Substitution analysis of a nanobody designed against an Actinomycetes DNA alkylation repair protein

Target, a DNA alkylation repair protein from Actinomycetes: MGGTEWTADRVLAELTPGMRMRDLFDTAKAATRIAPDELDRLFAEPSYEARLAAVCILDFQARHRLGDLALRETYLRHHDRIDNWGMVDRAAPRVIGATVIGGPYDVLHELAKSPDPYRRRTAMTAPLWFVKYGDDTDVRAGIMIAEVLHADPDPLVHKPVGIYLAHAGDRLPEPLTGFLDKHGTTMPRASYRIAVRKRRPTDSD

Starting nanobody (VHH) binder, numbered sequentially rather than by an antibody scheme: EVQLVESGGGLVQAGGSLRLSCVASGITLSRYINAWYRQPPGNERDWVATIIGGNTFYADSVKGRFTVSRDNAKNTLYLQMNSLEPEDTATYYCWDNRNQIWGQGTLVTVSS

Predicted complex (target, then binder):
């Protein structure tokens, strides 16, 4: 195994329908040295497990290549194949978010304006990286993405908006308060409920 | 122009220590992502350590032995390498994500 290179065919041989997610993650983690053109082949596969494995491989690669634009390019090039919320949530913070920390943030705005709700979900999920590793300027940039998406019609976008705002509010309470004053009545209820849940967990304390 | 220049490599006995430096010129090493990689003789370049603001990350093979740090006033990224093993023999490169540039590398040789 150590002397044999990983190929798309080798990854596919490890995948079975209905397999445990842990086993899929273990395969993806083992396959991080797969060549870029073989990873492209894996994204081209019709099966959900193959495409999820490809996304997981990319995310594991990013752990050791944080901020690498080639990994972002691979994610974006295949975004039509990244068409499940779990695929987006798995990879967007590390693969995309790490490349935009510190600015410029243009790629997030381009994704946020896409007619594809999975690309819009990427735009809002990627900035979760900022909440953990970014400075206040980065966190505010993610709030600007949430402003673009706050009334998005697609449920795929509602939860990420709420989650981002809840975490951003822990860092920047006054910007969140201002956001909710301005947009709270137009936000989907699901987004609003999530955004405010953490804000008052200990009011009675 | 924009450069990353590594220094501090050399020959050291197993169990010894070295401190690598990477000085940036033409850019400011700020709070962005910086990393160390290494290329063992005849092998591909492997990730070693990354610093993101105040957060550090390490490859399993160096965890507990190596420490990455950054001095913003000196515009310098450091890699402190302790308990060196012959398997640590490699050319060490620093990398800056904002400019997507590599340094020229500094050779570390660990003798048994």
């Amino acid at each position: 195994m150590g002397g044999t290179e990983w190929t798309a065919d080798r990854v596919l041989a490890e995948l079975t329908p209905g397999m445990r997610m842990r086993d899929l993650f273990d395969t993806a983690k083992a396959a991080t040295r797969i060549a870029p053109d073989e990873l492209d082949r894996l994204f081209a596969e019709p099966s959900y497990e193959a495409r999820l494995a490809a996304v997981c491989i990319l995310d594991f690669q990013a752990r050791h290549r944080l901020g690498d634009l080639a990994l972002r390019e691979t994610y974006l090039r295949h975004h039509d194949r990244i068409d499940n919320w779990g695929m987006v949530d798995r990879a967007a913070p590390r693969v995309i978010g790490a490349t935009v920390i510190g600015g410029p943030y243009d790629v997030l705005h381009e994704l946020a304006k896409s007619p594809d709700p999975y690309r819009r979900r990427t735009a809002m999920t990627a900035p979760l990286w900022f909440v953990k590793y970014g400075d206040d300027t980065d966190v505010r940039a993610g709030i600007m993405i949430a402003e673009v998406l706050h009334a998005d019609p697609d449920p795929l976008v509602h939860k990420p908006v709420g989650i981002y705002l809840a975490h951003a509010g822990d860092r920047l309470p006054e910007p969140l308060t201002g956001f909710l004053d301005k947009h709270g009545t137009t936000m989907p209820r699901a987004s609003y409920r999530i955004a405010v849940r953490k804000r008052r967990p200990t009011d009675s304390d | 122009e924009v450069q990353l220049v590594e220094s501090g490599g050399g020959l050291v006995q197993a169990g010894g220590s070295l401190r690598l430096s990477c000085v940036a010129s033409g850019i400011t090493l700020s709070r962005y992502i910086n990393a160390w990689y290494r290329q063992p003789p005849g092998n591909e370049r492997d990730w070693v350590a990354t610093i993101i603001g105040g957060n550090t990350f390490y490859a399993d093979s160096v965890k507990g032995r190596f420490t990455v740090s950054r001095d913003n006033a000196k515009n310098t990224l450091y890699l402190q390498m302790n308990s060196l093993e012959p398997e640590d023999t490699a050319t060490y490169y620093c990398w800056d994500n904002r400019n997507q540039i590599w340094g020229q590398g500094t050779l570390v040789t660990v003798s048994s």

All structures of the binder with its target were computer models, and all binding outcomes were predicted from them rather than measured.

Mutant 1. Two substitutions were made in CDR2 of the starting binder, I to M at position 52 and G to H at position 53, and the pair ranked higher. Binder I52 had only grazed target L66, I101, W129 and Y133, whereas M52 packed against the first three. Binder H53 rested on target D135, where the glycine had made no consistent contact, and binder Y32 gained packing and a hydrogen bond with the same aspartate. The longer, more flexible methionine probably reached this hydrophobic patch more easily, although neither substitution was tested alone. The double mutant became the current lead.

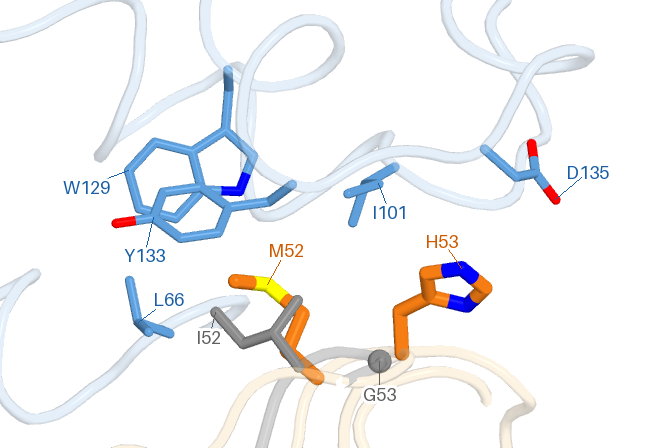
I to M at position 52 and G to H at position 53, with old side chains in gray, new ones in orange, and target L66, I101, W129, Y133 and D135 in blue. Only one of the repeated predictions is pictured each time, with dashes for its possible hydrogen bonds; the discussion ignores those that don't recur across predictions.

Mutant 2. Substitution of Y to M at position 32, in CDR1, left predicted binding essentially unchanged. Binder Y32 had lain against target I101, G102 and D135 and hydrogen-bonded to D135, while M32 made no lasting contact. The neighboring binder residue R31, however, gained a salt bridge to target D135, along with packing on target G102 and a hydrogen bond to its backbone. The arginine may thus have compensated for the missing tyrosine. The current lead was kept.

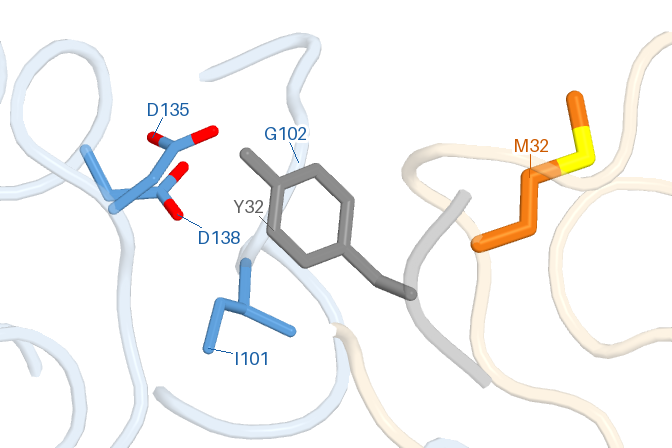
Y to M at position 32, shown with target I101, G102, D135 and D138.

Mutant 3. In CDR3, R to V at position 98 was computed to be unfavorable. Binder R98 had donated a hydrogen bond to the backbone of target G102, which the short, nonpolar side chain of valine could not do, and V98 found no stable partner. Binder Y32 also lost its packing on target I101 and G102 and its hydrogen bond to D135. New contacts from binder R31 to target G102 and from binder W95 to target D68 apparently did not offset these losses. R98 was retained.

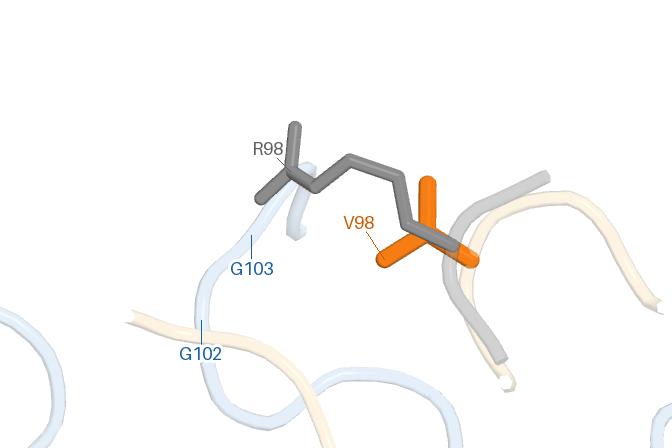
R to V at position 98, shown with target G102 and G103.

Mutant 4. The mutant carrying N to Q at position 55, in CDR2, ranked far lower than the current lead. Binder N55 had packed against target Y133, but with glutamine the binder could not be placed reliably, so no new contacts could be assigned. Since the amide was preserved and only a methylene added, the position seemed sensitive to side-chain length or backbone preference. The substitution was discarded.

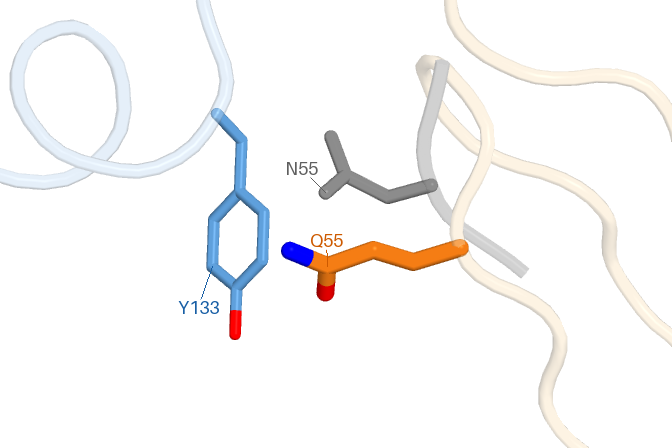
N to Q at position 55, beside target Y133.

Mutant 5. With I to L at position 33, in CDR1, predicted binding was much weaker. Binder I33 had packed on target I101, and L33 touched both I101 and L66, so the contacts did not explain the result. One possibility was that branching at the β-carbon, present in isoleucine but not leucine, helped to set the local shape of the binder. The current lead was unchanged.

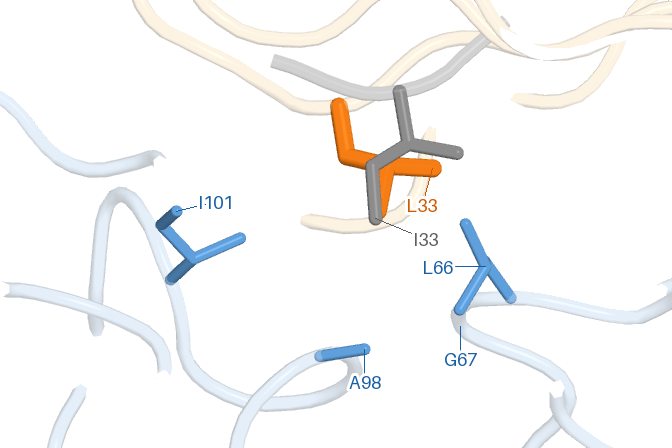
I to L at position 33, shown with target L66, G67, A98 and I101.

Mutant 6. The substitution I to T at position 33 was strongly disfavored by the calculation. In place of the isoleucine's packing on target I101, binder T33 made only glancing contact with target L66, A98 and I101. Binder Y32 lost its contacts with target I101 and D135, although binder R31 gained salt bridges to target D135 and D138. Threonine is β-branched but polar, which suggested that branching alone was insufficient and that a hydroxyl suited this nonpolar surface poorly. The mutant was not carried forward.

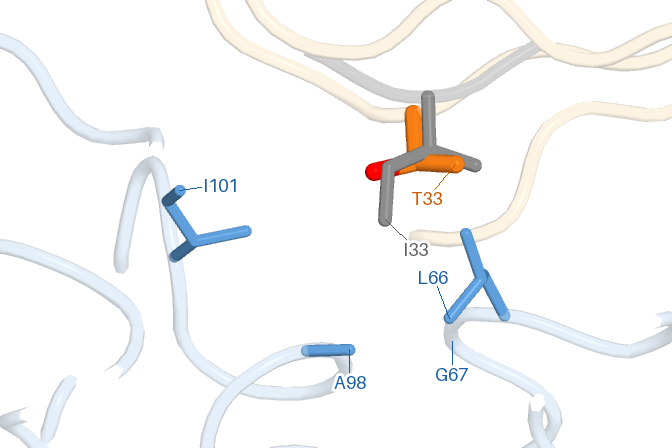
I to T at position 33, shown with target L66, G67, A98 and I101.

Mutant 7. Changing N to L at position 55 was computed to be highly unfavorable. The contact between binder N55 and target Y133 gave way to a complex too uncertain to interpret. Leucine can pack well against an aromatic ring, yet it fared as poorly as the polar glutamine. This pointed to size or loop geometry, rather than polarity, as the likely constraint. The current lead stood.

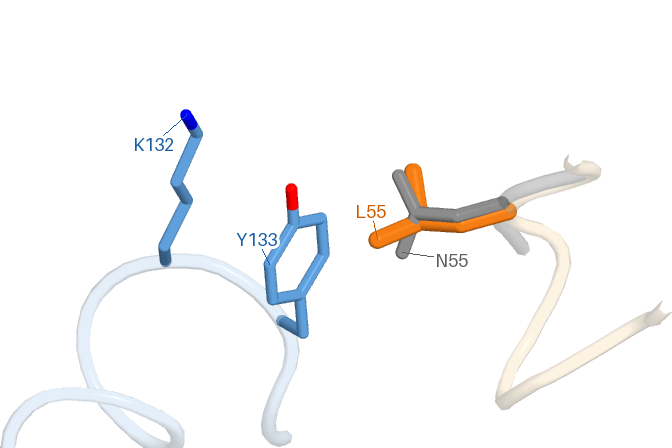
N to L at position 55, superimposed on the pose of the current lead, with target K132 and Y133.

Mutant 8. Substitution of T to V at position 50, in CDR2, made predicted binding far weaker. Binder T50 had only brushed target L66, and the mutant had no dependable modeled orientation. So slight a contact did not account for so large an effect. Because valine is close to threonine in shape, the lost hydroxyl may have had a structural role within the binder. T50 was retained.

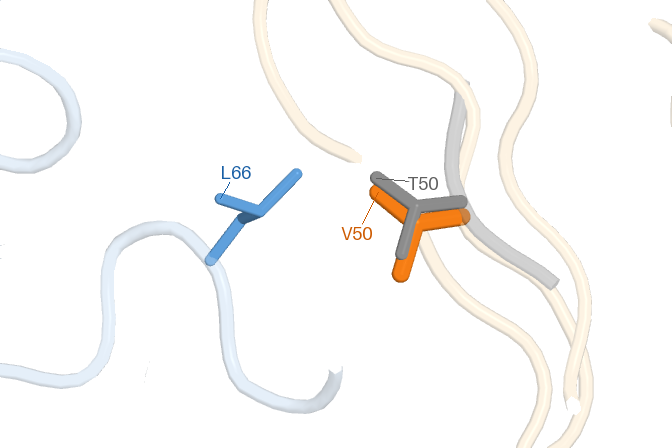
T to V at position 50, beside target L66.

Mutant 9. The combination of I to L at position 33 and N to P at position 55 ranked far lower. The original binder residues had packed on target I101 and Y133, respectively, and no reliable arrangement was found for the double mutant. Proline may have distorted CDR2, but its effect could not be separated from that of the leucine, which had been strongly disfavored alone. Neither substitution was adopted.

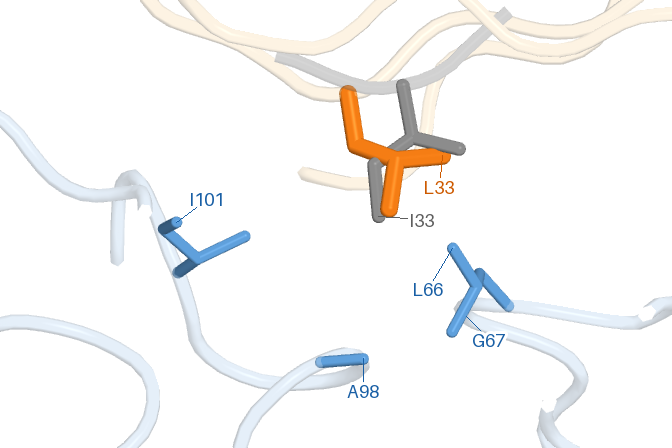
I to L at position 33 in the double mutant, with target L66, G67, A98 and I101.

Mutant 10. Together, Y to W at position 32 and N to L at position 55 were heavily disfavored by the calculation. Binder Y32 had contacted target I101, G102 and D135, and binder N55 had contacted target Y133, but the mutant's placement was too uncertain for comparison. Leucine at position 55 had already caused a large drop in mutant 7, so little could be concluded about the tryptophan. The current lead was kept.

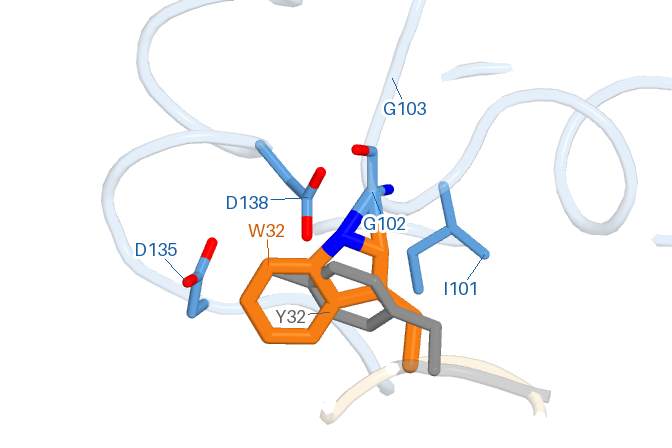
Y to W at position 32 in the double mutant, with target I101, G102, G103, D135 and D138.

Mutant 11. The mutant with Y to F at position 32 ranked about level with the current lead. Removing the hydroxyl eliminated the hydrogen bond to target D135, and binder F32 also failed to maintain the tyrosine's packing on target I101, G102 and D135. As with methionine, this implied that those contacts were largely dispensable. Y32 stayed in place.

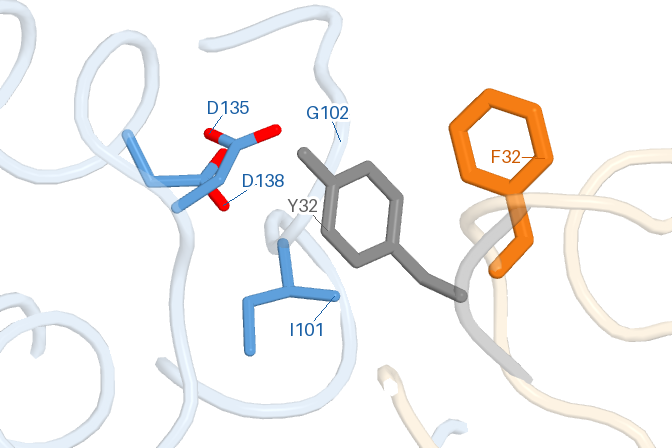
Y to F at position 32, shown with target I101, G102, D135 and D138.

Mutant 12. For F to V at position 57, in CDR2, predicted binding was much weaker. The ring of binder F57 had packed against target L66 and Y133, whereas the valine mutant settled into no well-defined complex. Valine is hydrophobic too, but was probably too small to span these two residues. The substitution was rejected.

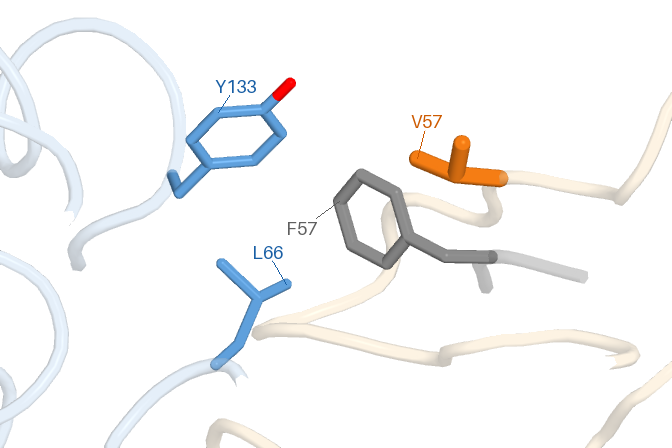
F to V at position 57, shown with target L66 and Y133.

Mutant 13. Changing Y to K at position 32 was computed to be unfavorable. Binder K32 hydrogen-bonded to the backbone of target G102 but lacked the tyrosine's packing and its hydrogen bond to target D135, and no salt bridge replaced them. Binder N55 gained a hydrogen bond to the backbone of target Y133. Methionine and phenylalanine had lost the tyrosine's contacts without penalty, so the cost more plausibly came from the positive charge, perhaps through its proximity to binder R31. The current lead was unchanged.

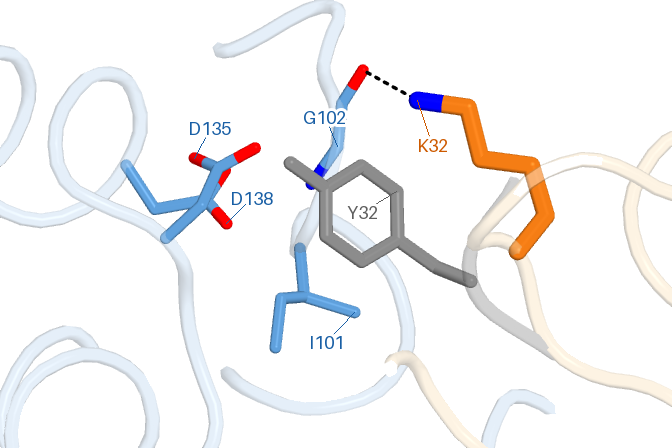
Y to K at position 32, shown with target I101, G102, D135 and D138.

Mutant 14. The substitution N to G at position 55 was favored by the calculation. Binder G55 only skimmed target Y133, on which the asparagine had packed, so direct contact did not explain the gain. Elsewhere, binder R31 gained packing on target G102 and hydrogen bonds to the G102 backbone and target Y105, while binder Y32 lost its contacts with target I101 and D135. Glycine, and to a lesser degree asparagine, can adopt turn conformations that are costly for glutamine and leucine and closed to proline. Such a turn in CDR2 would be consistent with every mutant at this position. This mutant became the current lead.

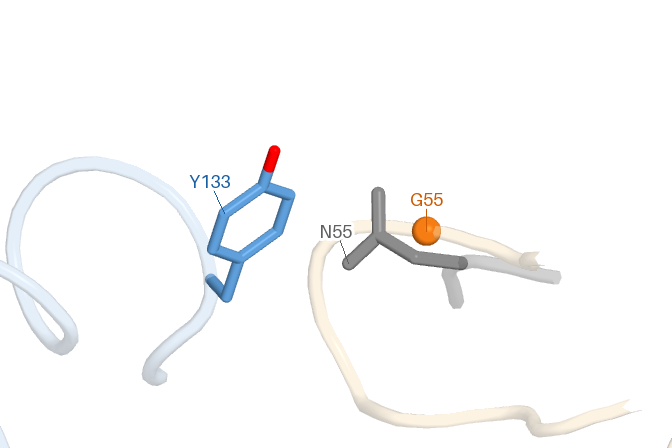
N to G at position 55, beside target Y133.

Mutant 15. With I to V at position 33, predicted binding was stronger. In the current lead, binder I33 had packed on target A98 and I101, and V33 kept only the I101 contact, so added packing was not the explanation. Valine and isoleucine are both nonpolar and β-branched, whereas leucine and threonine each lack one of these properties. The site therefore appeared to need both, with the smaller valine perhaps fitting more easily. The substitution was adopted.

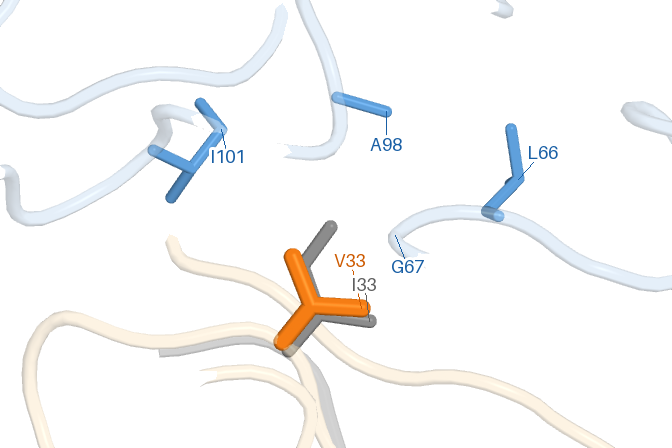
I to V at position 33, shown with target L66, G67, A98 and I101.

Mutant 15 was the best design overall and ranked far higher than the starting binder. It combined I to V at position 33, I to M at position 52, G to H at position 53 and N to G at position 55, and its interface was predicted with confidence.

Final binder sequence: EVQLVESGGGLVQAGGSLRLSCVASGITLSRYVNAWYRQPPGNERDWVATIMHGGTFYADSVKGRFTVSRDNAKNTLYLQMNSLEPEDTATYYCWDNRNQIWGQGTLVTVSS

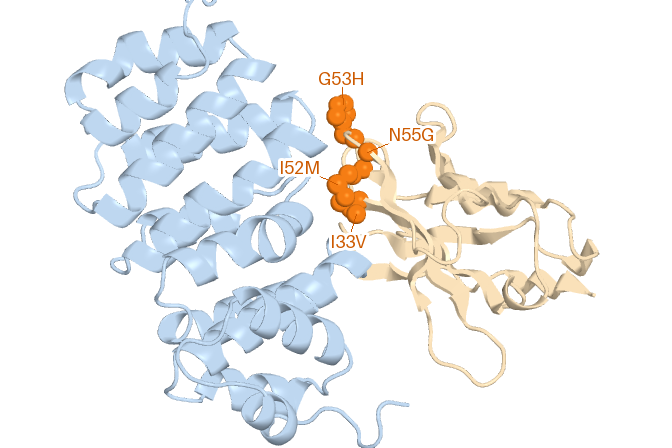
The whole final complex, with the target in pale blue, the binder in pale orange and the side chains that differ from the starting design as orange spheres.

In the final model, binder M52 and F57 both packed on target L66, W129 and Y133, while binder T50 met target L66 and binder V33 met target I101. Binder H53 lay against target G134 and D135, and binder G54 formed a main-chain hydrogen bond with target Y133. Binder R31 hydrogen-bonded to target Y105 and the G102 backbone and formed salt bridges with target D135 and D138. In CDR3, W95, N97 and Q100 covered target G67 to L69, and R98 now rested on target P104. From the binder framework, E44 paired with target R33 and W47 packed on target H64.

Overall, the predictions favored a binder that covered the target's hydrophobic patch of L66, I101, W129 and Y133 and offered polar partners to the loops beside it. The preferred binder residues were a small, nonpolar, β-branched one at position 33, a large aromatic one at 57, glycine at 55, and methionine at 52 together with histidine at 53. Threonine at 50 and arginine at 98 were each favored over valine. Position 32 accepted tyrosine, phenylalanine or methionine about equally, but lysine was disfavored. The calculations argued most strongly against leucine or threonine at 33, glutamine or leucine at 55, and valine at 50 or 57, although several of these would ordinarily pass as conservative substitutions.